Student: How can a binder grip a surface where acidic side chains, which prefer water, lie among oily and aromatic ones? That is the problem at this site on the UPF0179 protein Msm_0285 from Methanobrevibacter smithii.

The target is: MITLIGKDLAKKGNEFIFYGSVDECENCRFKASCVDSLEKNRKYKIIDVRDNEQKCPVHAENTVIPVEVDRSNITLLSSSKSIFEGSTFSYESADCDEECEYYDYCFPEGLVDGDKCIVLKNHGKHKGECKKGYKLNKLTLGFVI

The starting 90-residue minibinder is: VEELIEEILELLRRGDLRAVFGRRGRREKRRFVRRLRELARRYGYREEALQFLRQFLVELFAKYGEKILSDEEAREEVRRRMRRFLRLIQ

Backbone model:
Amino acid sequence: MITLIGKDLAKKGNEFIFYGSVDECENCRFKASCVDSLEKNRKYKIIDVRDNEQKCPVHAENTVIPVEVDRSNITLLSSSKSIFEGSTFSYESADCDEECEYYDYCFPEGLVDGDKCIVLKNHGKHKGECKKGYKLNKLTLGFVI
Amino acid sequence: VEELIEEILELLRRGDLRAVFGRRGRREKRRFVRRLRELARRYGYREEALQFLRQFLVELFAKYGEKILSDEEAREEVRRRMRRFLRLIQ
Repeated sequence: MITLIGKDLAKKGNEFIFYGSVDECENCRFKASCVDSLEKNRKYKIIDVRDNEQKCPVHAENTVIPVEVDRSNITLLSSSKSIFEGSTFSYESADCDEECEYYDYCFPEGLVDGDKCIVLKNHGKHKGECKKGYKLNKLTLGFVI
Repeated sequence: VEELIEEILELLRRGDLRAVFGRRGRREKRRFVRRLRELARRYGYREEALQFLRQFLVELFAKYGEKILSDEEAREEVRRRMRRFLRLIQ
């Protein structure tokens, strides 16, 4: 996938969350290749950087650079029953209190309900107590499609 | 806008910038985002604008780093850029 990212972030291996667009992007000539190419709230990794600088008023240096990205893998504490490497499932977030001490580990940024995930690695059973009674495993997820 | 800029700068001064903008420090990032969201809502910005402001701040930190706190010239340039950005996305 190709997108445009701020000049200072355009480095191979950097990861970012795509947050969507602002109203100023609706009239931008690069809209199709910048904001329409990615899905909102997903995490991406830069795999290649191109040379062409372009102007963009919403970035700190007013400058964006074309980059090639892939969807990043995500490691989390998961209540999914699909826990074996190679298993697939659709992600559904549980309804949990943000004050839970594991909240940021169970609900990392970059996952959206309905995402088709594949278990890349199962790191084992989480030993801490879940207030909701879920059985949690530490998984690294990839994404289908 | 000027009041929001100064509150954001104060939030950055009080925080651990490496934890907030680095790969580690999930709790610090979450706390920073929560406070930034509260500030943005108080000044009438929508959630979409908040997320873009987060990326804008990441870009500023990538360029200036801790000079945002220690170098007055860098801090004034950050104010100028933040002012332009906040007015653009308002």

Tutor: Every structure and binding outcome here is a prediction, with no measurements behind it. Each round tests a substitution in the best design so far.

Student: Binder R30, in helix 3, lies against target Y103 and forms a salt bridge with D104. Is R30K likely to harm binding?

Tutor: No, it is likely neutral, and the starting design stays. The lysine cannot be placed reliably, though keeping a long, positive side chain may be enough.

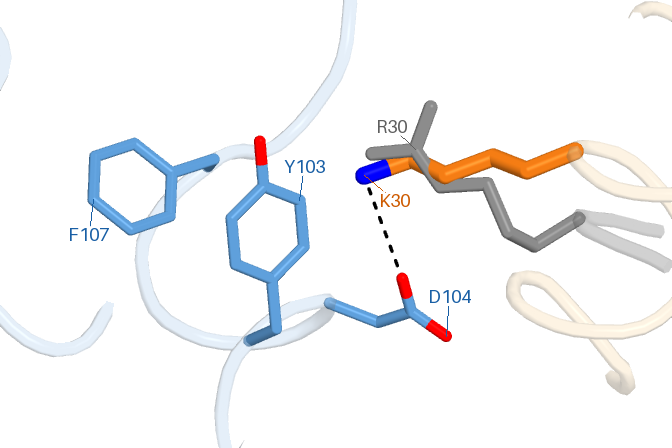
R30K is shown with target Y103, D104 and F107, with the old side chain gray, the new one orange and target residues blue. The close-ups each come from a single predicted structure, whose polar contacts are dashed; the text goes by what most predictions agree on, which may be fewer bonds.

Student: Binder A62, in helix 4, only grazes target D8. Is the binder improved by A62K?

Tutor: It appears not; predicted binding worsens. Lysine near aspartate sounds attractive, but the modelled arrangement is too uncertain to explain the loss.

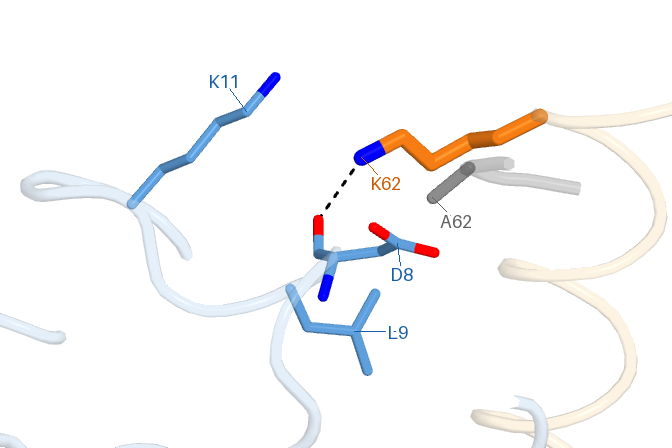
A62K is shown with target D8, L9 and K11.

Student: Binder Q51, also in helix 4, rests on target Y19. Does the Q51M variant lose affinity?

Tutor: No, it gains a great deal of predicted affinity and becomes the best design so far. Methionine lies across target F16, I17, F18 and Y19. Its flexible, nonpolar chain probably suits this hydrophobic stretch better than a polar amide does.

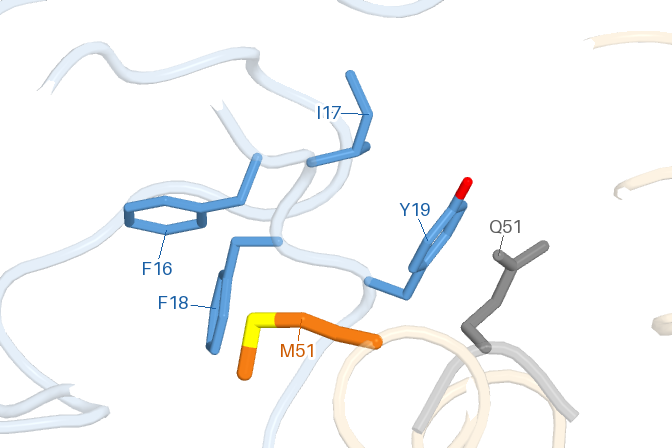
Q51M is shown with target F16, I17, F18 and Y19.

Student: With M51 in place, binder R30 touches target D104 and E109 and hydrogen-bonds to the F107 backbone. Would binding be better or worse after R30N?

Tutor: Worse, the prediction says. Asparagine contacts only target D104, bonding to its backbone. A short, neutral side chain probably serves this acidic patch less well.

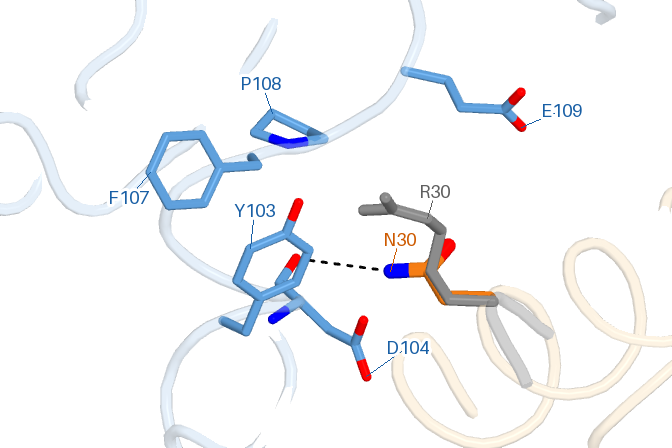
R30N is shown with target Y103, D104, F107, P108 and E109.

Student: Binder R84, in helix 6, just brushes target P57 and N62. Is R84T likely to be harmful?

Tutor: Yes, it is predicted to hurt binding. Threonine makes no lasting contact, and binder R34 loses its salt bridge to target D104. Arginine's reach may matter, though its faint contacts explain little.

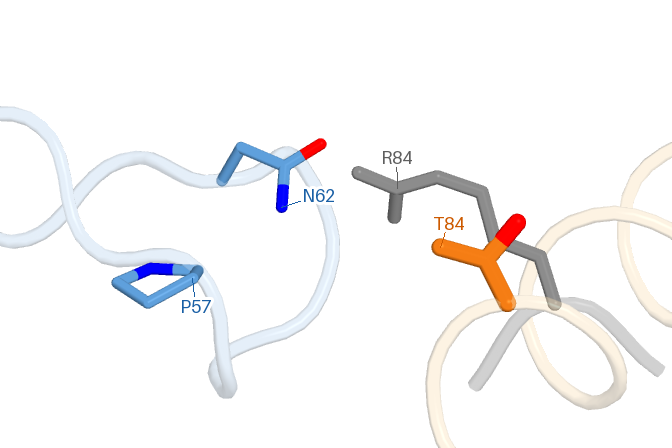
R84T is shown with target P57 and N62.

Student: Binder Q55, in helix 4, sits against target L9 and H59. Does Q55E improve the binder?

Tutor: Apparently not; computed binding weakens. Glutamate leaves those partners for target Y19. The shape is similar, so the cost may come from bringing another negative charge to an acidic target.

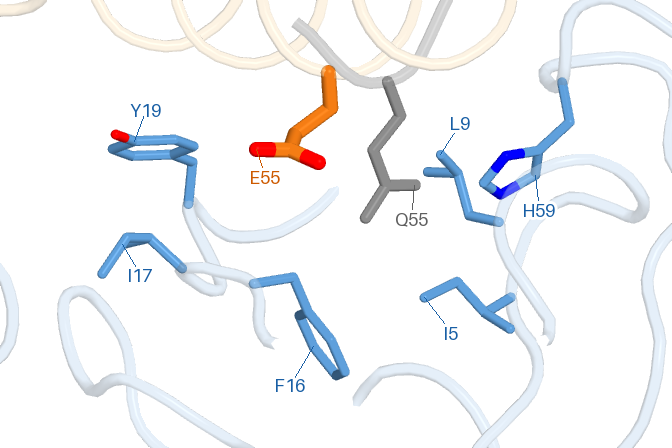
Q55E is shown with target I5, L9, F16, I17, Y19 and H59.

Student: Binder E47, in helix 4, hardly reaches target Y19. Does the E47V variant lose affinity?

Tutor: No, predicted affinity is preserved, but the substitution is not kept. Valine finds no steady partner, suggesting that this position contributes little.

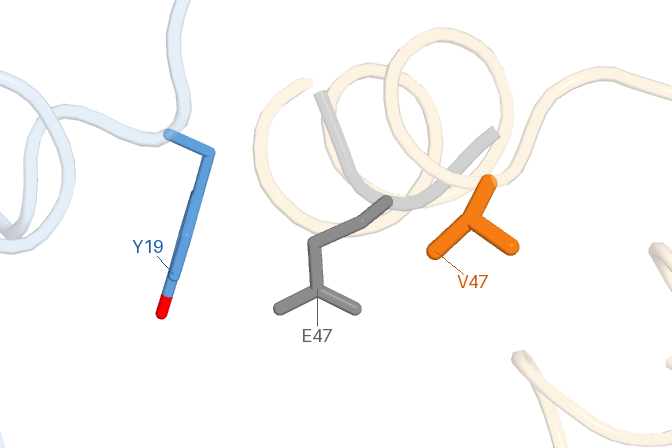
E47V is shown with target Y19.

Student: Binder L88, in helix 6, nestles against target E24, P57 and V58. Would binding be better or worse after L88N?

Tutor: Worse, as modelled. Asparagine hydrogen-bonds to the target's P57 backbone, but the packing disappears and the binder shifts. That bond probably cannot replace leucine's nonpolar fit against proline and valine.

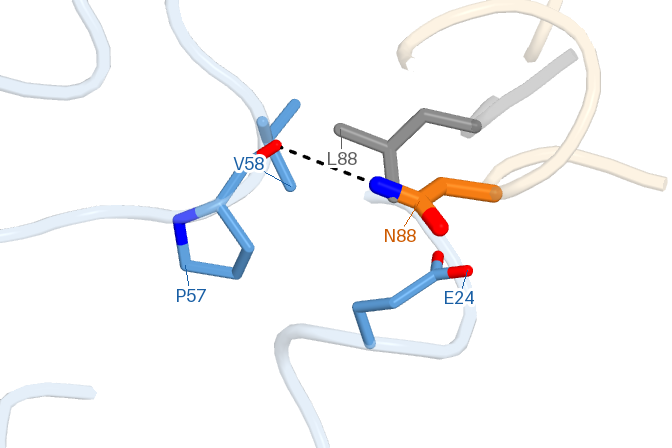
L88N is shown with target E24, P57 and V58.

Student: Binder R81, also in helix 6, makes only glancing contact with target A60. Is R81N likely to harm binding?

Tutor: No, it is predicted to help, and it joins Q51M in the best design so far. Asparagine settles against target E61 and hydrogen-bonds to both its backbone and its side chain. A compact amide seems to fit this loop better than a long cation.

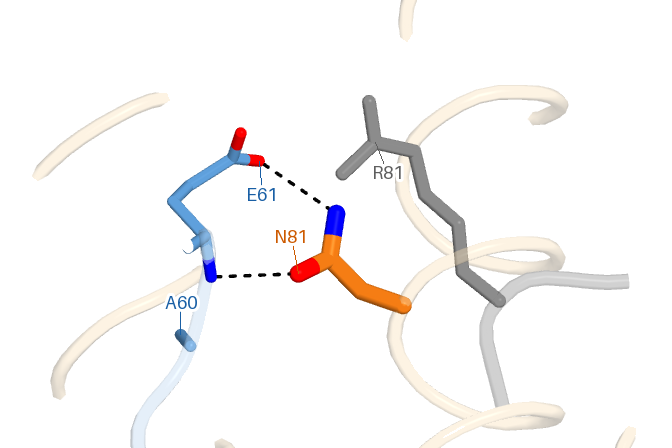
R81N is shown with target A60 and E61.

Student: Binder F52, in helix 4, contacts target S21, V22, V58 and H59. Is the binder improved by F52I?

Tutor: It appears so in the prediction, and I52 is carried forward too. Isoleucine lies along target Y19, G20, S21 and V22, while binder E48 gains a salt bridge to target K40. The smaller, branched hydrophobe may let the helix seat better against this loop.

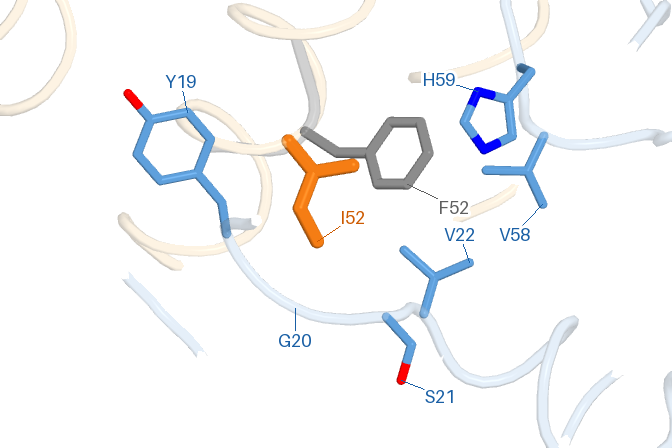
F52I is shown with target Y19, G20, S21, V22, V58 and H59.

Student: Binder R54, in helix 4, hydrogen-bonds to target Y19 and pairs with the charge of E109. Does R54N cost affinity?

Tutor: Yes, predicted affinity is lost. Asparagine only skims target Y19, and the salt bridge is gone. It probably lacks the length and charge to serve both partners.

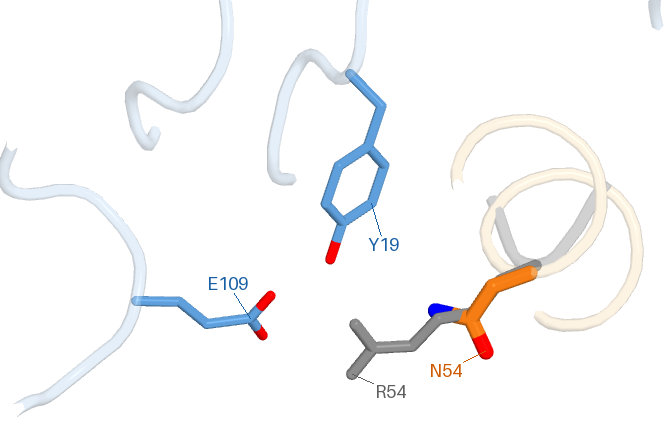
R54N is shown with target Y19 and E109.

Student: Binder R34, in helix 3, has only marginal contact with target E98. Would binding be better or worse after R34T?

Tutor: It is expected to be worse. Threonine has no stable contact, and binder R23 and R26 lose some of theirs. Less positive charge near the acidic patch may be responsible, but the local contacts don't settle it.

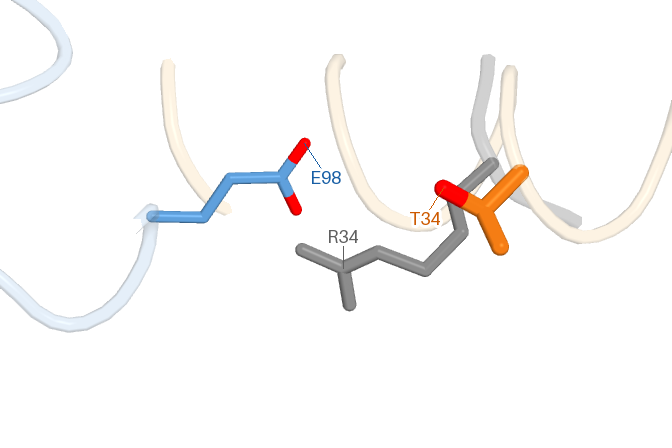
R34T is shown with target E98.

Student: Binder E59, in helix 4, fits against target G6, L9, H59 and A60, hydrogen-bonding to that histidine and to the G6 and A60 backbones. Is E59D likely to be harmful?

Tutor: Yes, predicted binding is far worse. Aspartate still touches target L9 and A60 and bonds to H59, but both backbone bonds vanish. The charge is unchanged, so being one methylene shorter probably leaves the carboxylate out of reach of the backbone NH groups.

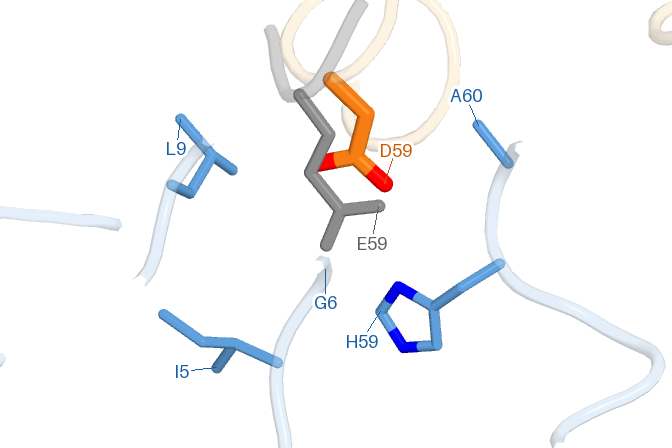
E59D is shown with target I5, G6, L9, H59 and A60.

Student: Binder R30 now forms salt bridges with target E98 and D104, bonds to the E98 backbone and leans on Y103. Does R30L improve the binder?

Tutor: It appears not; modelled binding declines. Leucine keeps only the contact with target Y103. Since lysine is tolerated in the starting design, while asparagine and leucine fare worse in later ones, this position probably needs a long, positive side chain.

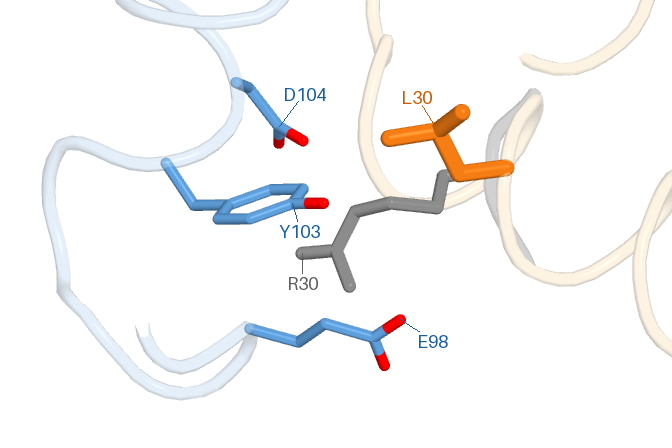
R30L is shown with target E98, Y103 and D104.

Student: Which design comes out best overall?

Tutor: Q51M+F52I+R81N, which is predicted to bind far better than the start and has a confidently modelled interface.

Its sequence is: VEELIEEILELLRRGDLRAVFGRRGRREKRRFVRRLRELARRYGYREEALMILRQFLVELFAKYGEKILSDEEAREEVRRNMRRFLRLIQ

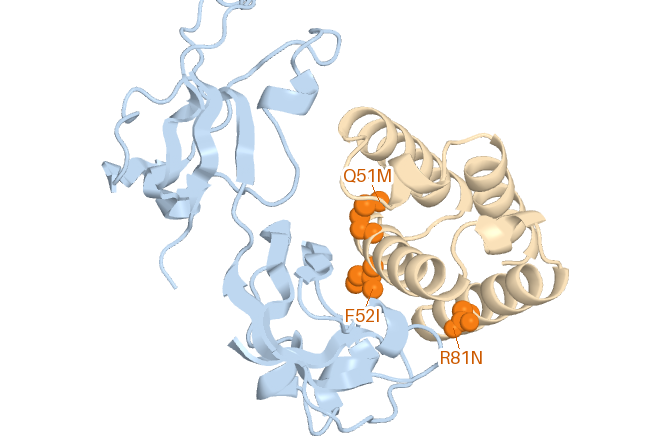
The whole final complex is shown with the target pale blue, the binder pale orange and the side chains that differ from the start as orange spheres.

Student: So what does this target want from a binder?

Tutor: The predictions favor nonpolar side chains of suitable shape on helix 4: methionine at 51 against target Y19, and isoleucine at 52 along target Y19 to V22. On helix 6, they favor leucine at 88 against target V58.

Polar side chains appear to need the proper reach. The binder does best with glutamate at 59 for the target's G6 and A60 backbones, asparagine at 81 for target E61, and arginine at 54 for target Y19 and E109. A long cation at binder position 30 suits the acidic patch at target E98 and D104.

Above all, the predictions argue against shortening binder E59. They also disfavor asparagine at 88, glutamate at 55, lysine at 62, and the neutral replacements tried for the binder's arginines at 30, 34, 54 and 84, even where the arginine seems to touch very little.